The target is a Planctomycetaceae protein containing a methylated-DNA-[protein]-cysteine S-methyltransferase DNA binding domain. The site is mostly loop, mixing acidic and hydrophobic side chains, with a helix alongside.

Target sequence: MSSSRAQAVADVLYELKQAEKLGTLTGVARKAGFNPGVNGKTALNVLDNVRREWPHLQWWRVVKDDGTLCFSEQADLLTRQGISVADDGKSVLVDERVVMEFTAEALSTPKKPVPMN

The binder is a 125-residue nanobody, starting from: QVQLVESGGGVVQPGRSLRLSCAASGSTFSDYMMGWYRQAPGKQRELVASINSDGSRTNYADSVKGRFTISRDNSKNTMYLQMNSLKPEDTAVYYCYAVPKDVKSLFDVSPYFYWGQGTQVTVSS

The two are predicted to dock like this:
């Protein structure tokens, strides 16, 4: 366990909270200055340590890179904050603009119109 | 594909109730999860409540939990939002939506949402 990695992730969670956005495991790890690991496994382990040590932080803003939830308890926390989850409760239903852009690859996808009327 | 028509909006005094309905046509209703968003002037659209395709899971925003109840009747192809103890802060255009139940996030979900036209709810003395 690395307290410096956990503290760096906690700082990124504060940025997500201020922006009212979600983050991906890979994006959060890179912003925090460490390698996310194979399929984000290192990032997930660090996030789990943050969740256990500082449960009051908004760790539930972090999802896997494909939008699936990292922990089963996230579904309720996300929906209570107005973020849609899928029919099975296991992934978020959001557009890219809800996800924090930590890297240039997050900028490249053409945005579709927000469903409004 | 699925077409959605809201009804039940109106002007009411604080503390009163309204019931919104969303009637679906054109497709098998049970293939869709559904819900309600609302948008007040000058604010971002926000999720109010959702209900999965078979009705076994419901979710509510903190701002409405305990006051609003979402339900669905798949035999009538209709979803409902019972809104009790209405507050001026609930004033908004309410939109029903439907999403096919097998959709998963790719961070580009807008094309999979079907929307109603919206119904105005105004809570004022």
């Amino acid at each position: 366990m690395s307290s410096s990695r956990a503290q760096a992730v906690a700082d990124v969670l504060y940025e997500l909270k201020q922006a009212e956005k979600l983050g991906t495991l890979t994006g959060v790890a890179r912003k925090a200055g460490f390698n996310p690991g194979v399929n984000g496994k290192t990032a997930l382990n660090v996030l789990d340590n943050v969740r256990r040590e500082w449960p009051h932080l908004q760790w539930w803003r972090v999802v896997k890179d494909d939008g699936t939830l990292c922990f089963s308890e996230q579904a309720d926390l996300l929906t209570r904050q107005g973020i849609s989850v899928a029919d099975d409760g296991k992934s978020v239903l959001v557009d890219e603009r809800v996800v924090m852009e930590f890297t240039a690859e997050a900028l490249s996808t053409p945005k579709k119109p927000v469903p409004m009327n | 594909q699925v077409q959605l028509v809201e009804s039940g909006g109106g002007v009411v005094q604080p503390g009163r109730s309204l019931r919104l309905s969303c009637a679906a046509s054109g497709s098998t209703f049970s293939d869709y999860m559904m819900g309600w968003y609302r948008q007040a002037p000058g604010k971002q659209r926000e999720l109010v409540a959702s209900i999965n395709s078979d009705g076994s899971r419901t979710n509510y925003a903190d701002s409405v939990k305990g006051r609003f109840t979402i339900s669905r009747d798949n035999s009538k192809n209709t979803m409902y939002l019972q809104m009790n103890s209405l507050k001026p802060e609930d004033t908004a255009v309410y939109y029903c939506y439907a999403v096919p139940k097998d959709v998963k996030s790719l961070f580009d979900v807008s094309p999979y949402f079907y929307w109603g036209q919206g119904t105005q709810v105004t809570v004022s003395s």

All structures and outcomes here are computer predictions, and none has been measured. Numbering is sequential along each chain, with no antibody scheme.

Initially, the binder's CDR3 loop lies along target residues Val92 to Glu96, CDR2 meets target Thr79 and Asp87, and the framework reaches target Arg80. Each variant builds on the best design so far and is compared with it.

## Variant 1: CDR1 and CDR3

What do Phe29→Ile + Pro111→Glu do to the nanobody?

Prediction: It is expected to be a weaker binder. Neither position touches the target steadily, before or after, but binder Val109 and Ser110 lose backbone hydrogen bonds to target Asp95. Removing the rigid proline may loosen that stretch. The starting design stays.

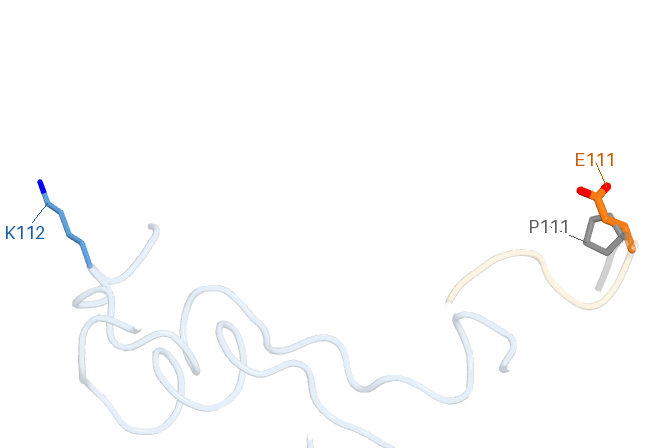
Pro111→Glu near target Lys112, with the old side chain gray, the new one orange and the target blue. Dashes in these pictures mark polar contacts in a single prediction; only those that persist from model to model count as bonds in the text.

## Variant 2: Arginine and glycine

How does Asn59→Arg + Ser105→Gly fare?

Prediction: The pair is predicted to strengthen binding and is carried forward. Binder Asn59 hydrogen-bonds to target Thr79, whereas the longer, positive arginine rests against target Ala75 and Thr79 and forms a salt bridge with Asp76.

Binder Ser105 hydrogen-bonds to the backbone of target Val92. Glycine uses its own backbone instead, bonding to target Ser91 and the backbones of Val92 and Val94, perhaps because having no side chain lets the chains draw closer. Either change could supply the gain.

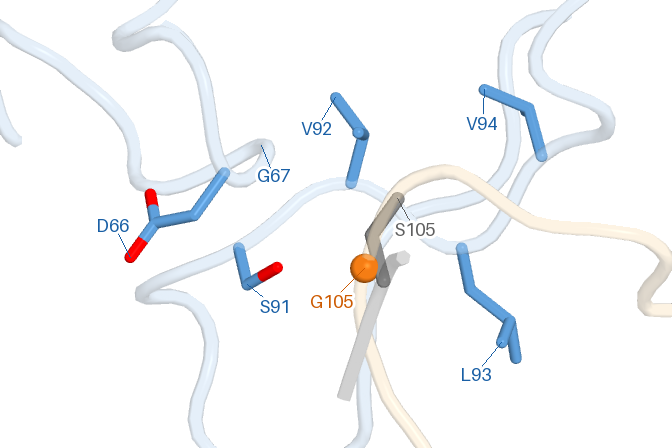
Ser105→Gly beside target Ser91, Val92, Leu93 and Val94.

## Variant 3: Smaller residues

What follows from Ser53→Gly + Asp108→Ser?

Prediction: A much weaker binder is expected. Glycine keeps the backbone hydrogen bond to target Asp87 but lacks the hydroxyl that supplies another. Binder Ser108 removes a repulsion with target Asp95, yet loses a backbone bond to target Glu96. The lost bonds may outweigh that relief.

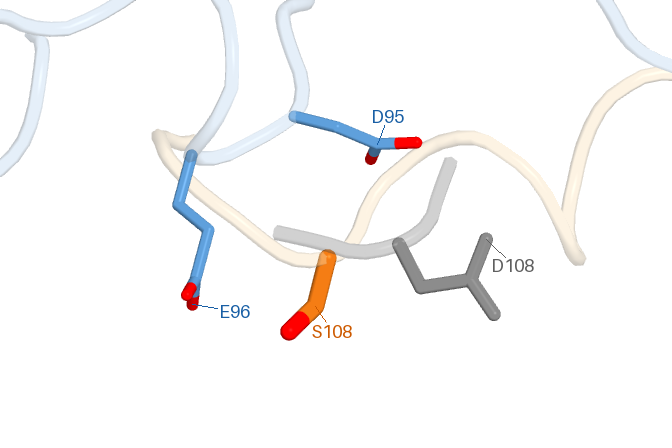
Asp108→Ser beside target Asp95 and Glu96.

## Variant 4: An acid and an indole

What about Gly105→Asp + Phe107→Trp?

Prediction: These changes are predicted to weaken binding greatly. No reliable bound arrangement emerges, so the new contacts are unknown. Both replaced residues pair with the target's backbone, and added bulk, or another acid near this acidic surface, could disrupt that pairing.

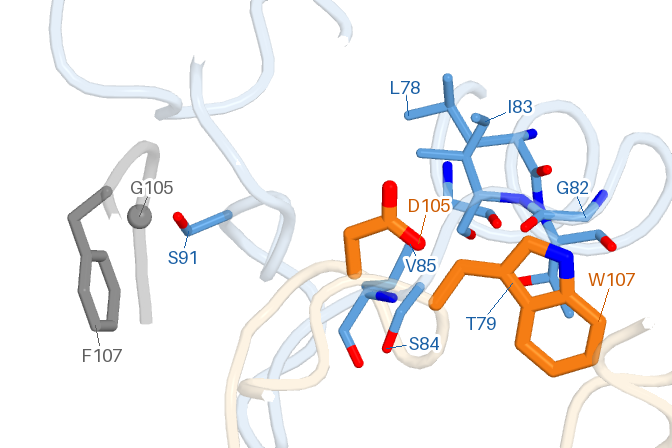
Gly105→Asp + Phe107→Trp overlaid on the earlier pose, with target Thr79, Ser84, Val85 and Ser91.

## Variant 5: One larger, one smaller

Where does Asn52→Phe + Leu106→Ala lead?

Prediction: This variant is expected to be a far weaker binder, and it cannot be placed with confidence. Beforehand, binder Asn52 touches target Asp87, while binder Leu106 nestles among target Asp66, Gly67, Val92, Glu96 and Val99. Alanine may underfill that hollow, or phenylalanine may crowd target Asp87.

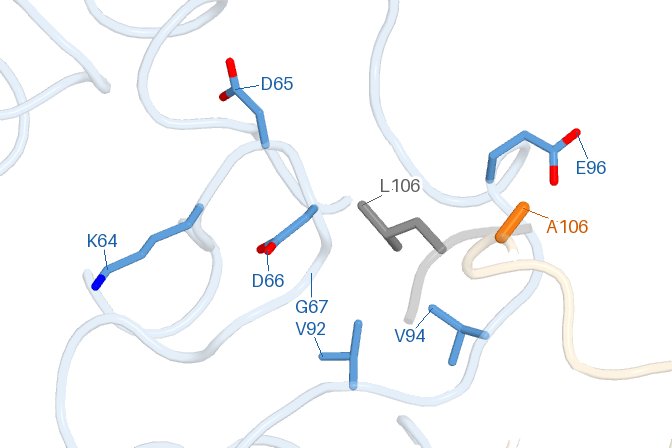
Leu106→Ala overlaid on the earlier pose, near target Asp66, Gly67, Val92 and Glu96.

## Variant 6: An isomer and a charge reversal

What happens with Leu106→Ile + Asp108→Arg?

Prediction: The result is expected to be a stronger binder and becomes the best design so far. Isoleucine, branching nearer the backbone, keeps contact with target Gly67, Glu96 and Val99 while trading Asp66 and Val92 for Val94. Arginine only grazes target Asp95 and Glu96, but it replaces a negative charge beside those acids. Better shape, better electrostatics or both may be responsible.

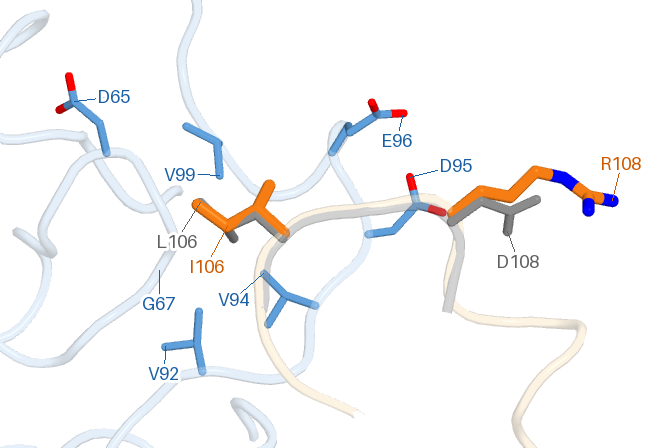
Leu106→Ile + Asp108→Arg with target Gly67, Val94, Asp95, Glu96 and Val99.

## Variant 7: Moving bulk along CDR3

How does the design respond to Gly105→Arg + Phe113→Gly?

Prediction: Binding is predicted to weaken sharply, with no dependable structure of the complex. Arginine may not fit where binder Gly105 hugs the target's backbone, and the other change deletes a ring that rests on target Leu93.

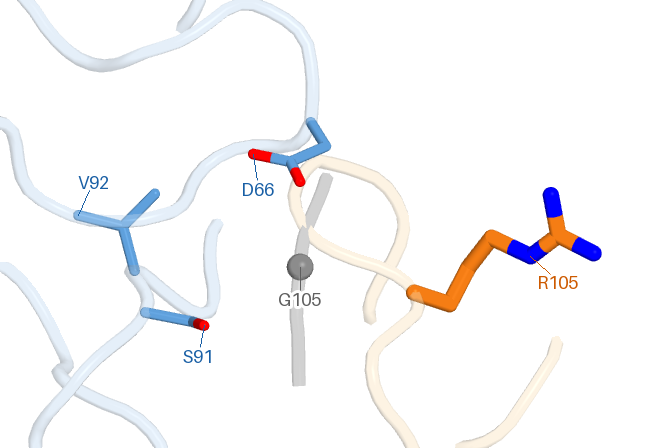
Gly105→Arg near target Asp66, Ser91 and Val92.

## Variant 8: Adjacent tyrosines

What comes of Ile106→Tyr + Phe107→Tyr?

Prediction: The pair is predicted to weaken binding. Binder Tyr106 keeps isoleucine's neighbors and adds hydrogen bonds to the backbones of target Asp65 and Glu96. Binder Tyr107, however, loses phenylalanine's packing against target Leu93 and its backbone pairing with Val94 and Glu96. Accommodating one ring may displace the next.

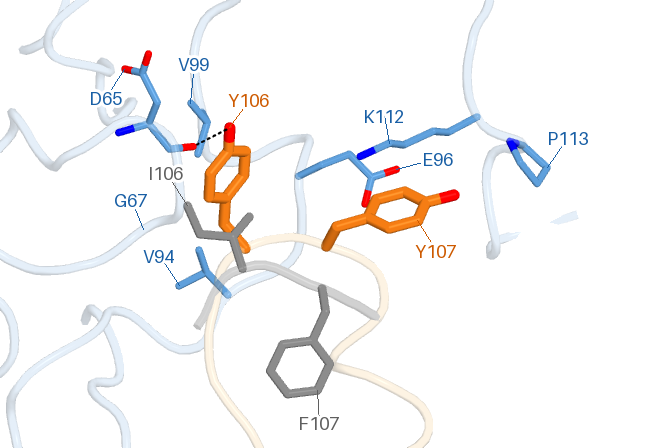
Ile106→Tyr + Phe107→Tyr with target Asp65, Val94, Glu96 and Pro113.

## Variant 9: Basic side chains

What is the effect of Ile106→Arg + Arg108→Lys?

Prediction: A much weaker binder is expected. Binder Arg106 gives up isoleucine's packing and pairs with the backbones of target Val92 and Val94, the usual partners of binder Gly105. This suggests the loop has slipped by a residue. Binder Lys108 leans on target Glu96, which arginine only brushes.

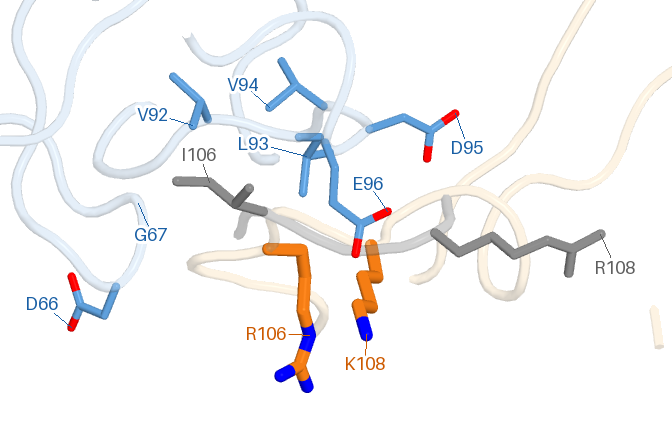
Ile106→Arg + Arg108→Lys with target Val92, Val94, Asp95 and Glu96.

## Variant 10: Relocating a hydroxyl

How does Val109→Ser + Tyr112→Phe turn out?

Prediction: These changes are predicted to strengthen binding, and both are kept. Serine surrenders valine's packing along target Leu93 to Asp95. Meanwhile, binder Phe112 settles on target Leu93, whereas tyrosine has no lasting contact. Binder Pro111 now meets target Leu93 and Val94, and binder Ser110 gains a backbone bond to target Asp95. The loop seems to resettle around the hydrophobic leucine, though either change might drive this.

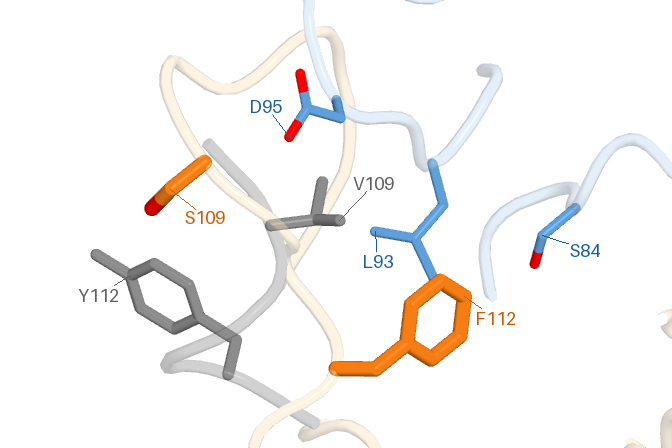
Val109→Ser + Tyr112→Phe near target Ser84, Leu93 and Asp95, with the old binder overlaid on the new pose.

## Variant 11: Branched side chains

What do Ser53→Val + Ile106→Leu bring?

Prediction: The variant is expected to be a far weaker binder. Valine touches target Asp87 and keeps the backbone bond, but cannot replace serine's side-chain hydrogen bond. Leucine loses isoleucine's contact with target Val94 and Glu96, so both positions may contribute.

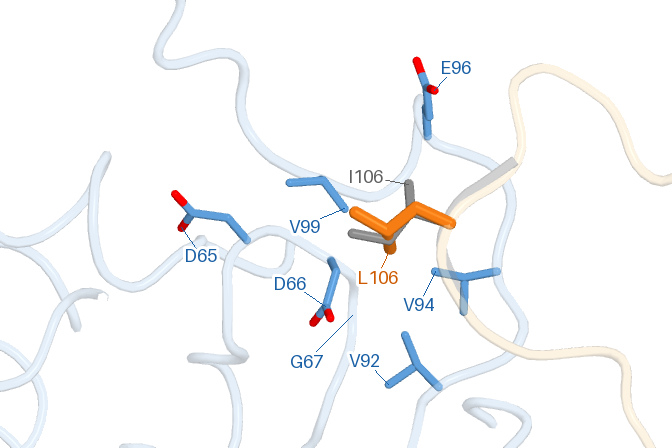
Ile106→Leu among target Asp66, Gly67, Val94, Glu96 and Val99.

## Variant 12: Valine and tyrosine

Which way does Ile106→Val + Arg108→Tyr go?

Prediction: Together they are predicted to weaken binding considerably. Valine, one carbon smaller, retains target Glu96 and Val99 but no longer reaches Asp66, Gly67 or Val94. Tyrosine lies against target Glu96 as arginine does in the best design so far, but offers no complementary charge.

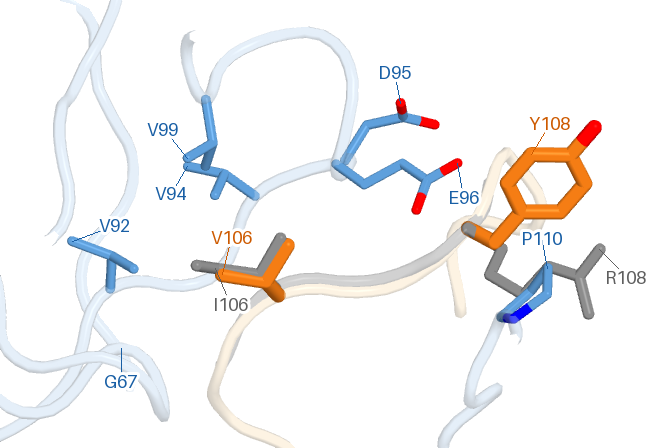
Ile106→Val + Arg108→Tyr near target Val94, Glu96 and Val99, with the old binder overlaid on the new pose.

## Variant 13: Methionine and tryptophan

What happens with Lys104→Met + Phe107→Trp?

Prediction: Much weaker binding is expected. Neutral methionine still touches target Ser91 but forfeits lysine's salt bridge with target Asp88. Tryptophan preserves the backbone pairing with target Val94 and Glu96 yet loses contact with Leu93, perhaps because its larger ring fits less well.

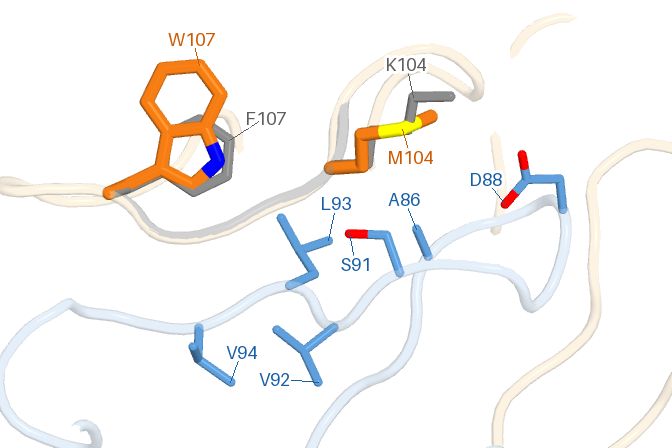
Lys104→Met + Phe107→Trp with target Asp88, Ser91, Leu93 and Val94.

## Variant 14: Asparagine and leucine

How does Arg59→Asn + Ser109→Leu compare?

Prediction: It is expected to be a weaker binder. Asparagine still touches target Thr79 but loses Ala75 and the salt bridge to Asp76. Binder Lys65 picks up that acid, apparently without making up the difference. Leucine finds no steady partner where serine skims target Asp95.

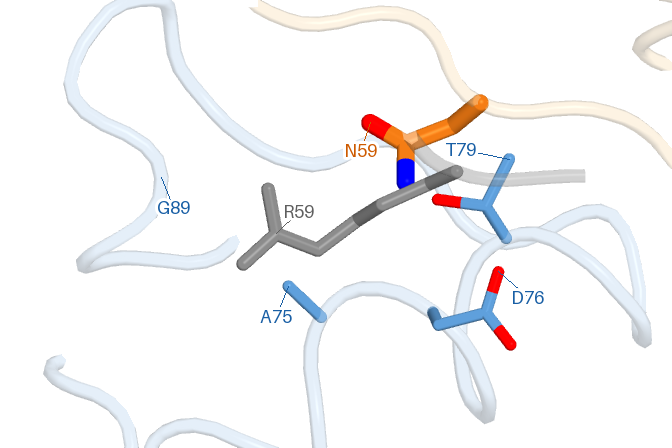
Arg59→Asn beside target Ala75, Asp76 and Thr79.

## Variant 15: An amide and a shorter branch

What results from Val103→Asn + Ile106→Val?

Prediction: The changes are predicted to weaken binding substantially. Binder position 103 only brushes target Ala86 and Leu93 with either residue. Binder Val106 retains just a glancing contact with target Val94, while binder Phe107 shifts onto target Val63 and Asp66. The shorter side chain may anchor the loop poorly.

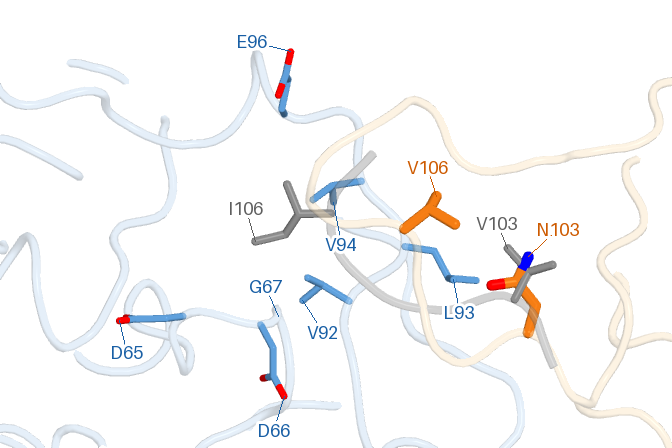
Val103→Asn + Ile106→Val with target Asp66, Gly67, Leu93 and Val94.

## Variant 16: Spaced tyrosines

What about Lys104→Tyr + Ile106→Tyr?

Prediction: A far weaker binder is expected, and its position on the target is uncertain. The changes remove both the charge that pairs with target Asp88 and the isoleucine in the hollow. Either could matter, but there are no trustworthy new contacts to consult.

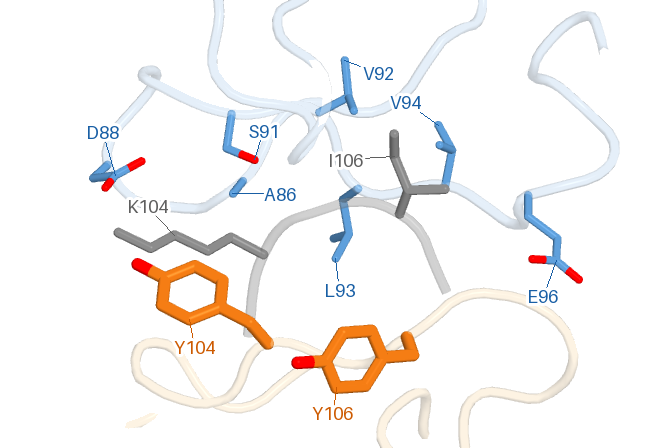
Lys104→Tyr + Ile106→Tyr overlaid on the earlier pose, with target Asp88, Ser91, Val94 and Glu96.

## Variant 17: One hydroxyl off, one on

Where does Ser53→Ala + Phe112→Tyr leave the design?

Prediction: This pair is predicted to weaken binding. Alanine holds target Asp87 by the backbone bond alone. Tyrosine loses phenylalanine's contact with target Leu93, and binder Pro111 lifts off target Leu93 and Val94. Since binder Ser109 is still present, this suggests that the less polar ring helps organize that packing.

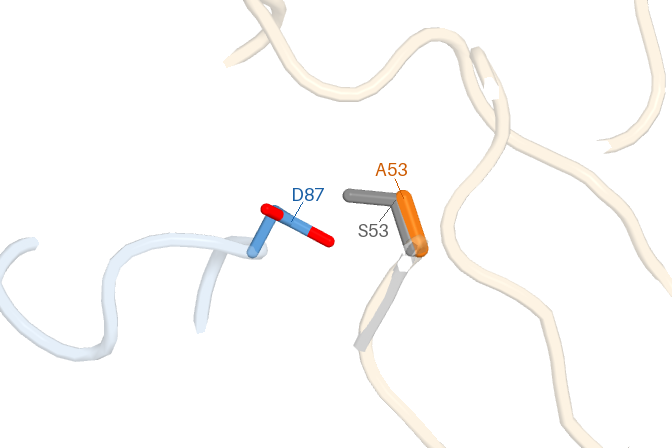
Ser53→Ala beside target Asp87.

## Variant 18: Threonine and glycine

How does Ile106→Thr + Phe107→Gly fare?

Prediction: It is expected to be a much weaker binder. Smaller, polar threonine merely skims target Asp66 at the hollow isoleucine fills. Glycine loses both the packing on target Leu93 and the backbone bonds to Val94 and Glu96. The hydrophobic side chains probably help keep the backbones aligned.

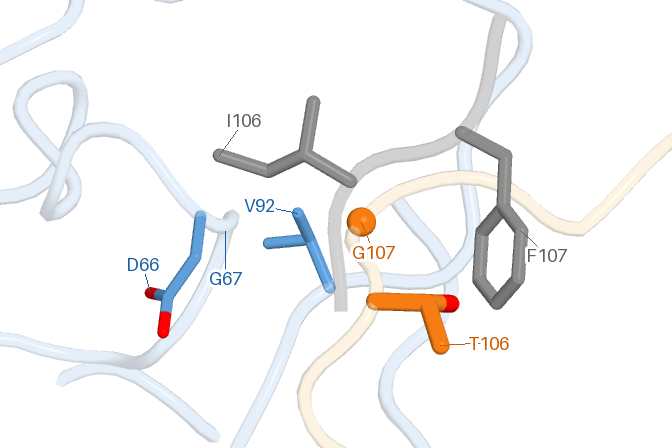
Ile106→Thr + Phe107→Gly near target Asp66, Gly67 and Val92, with the old binder overlaid on the new pose.

## The resulting design

The best design overall carries Asn59→Arg + Ser105→Gly + Leu106→Ile + Asp108→Arg + Val109→Ser + Tyr112→Phe. It is expected to be a much stronger binder than the starting nanobody, and its interface is modelled with confidence.

Its sequence: QVQLVESGGGVVQPGRSLRLSCAASGSTFSDYMMGWYRQAPGKQRELVASINSDGSRTRYADSVKGRFTISRDNSKNTMYLQMNSLKPEDTAVYYCYAVPKDVKGIFRSSPFFYWGQGTQVTVSS

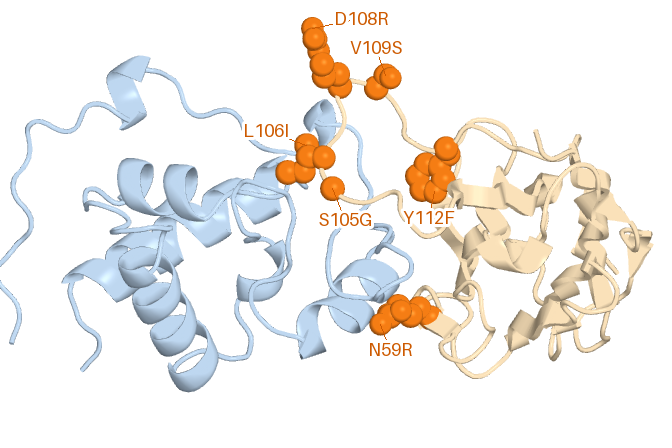
The whole complex, with the target pale blue, the binder pale orange and the changed side chains as orange spheres.

## What this target wants

Because the changes come in pairs, preferences at single positions are inferences. The predictions favor a CDR3 that pairs backbone to backbone with target Val92, Val94 and Glu96. On the binder, that means glycine at 105 for a close approach, isoleucine at 106 to fill the hollow by target Gly67 and Val99, and phenylalanines at 107 and 112 to cover target Leu93.

Around this core, they favor partners for the target's acids: binder Arg59 for target Asp76, binder Lys104 for target Asp88, the hydroxyl of binder Ser53 for target Asp87 and, more loosely, binder Arg108 beside target Glu96.

They argue against removing those polar partners, putting charged side chains at binder positions 105 or 106, and making the side chains at 106 or 107 either smaller or bulkier.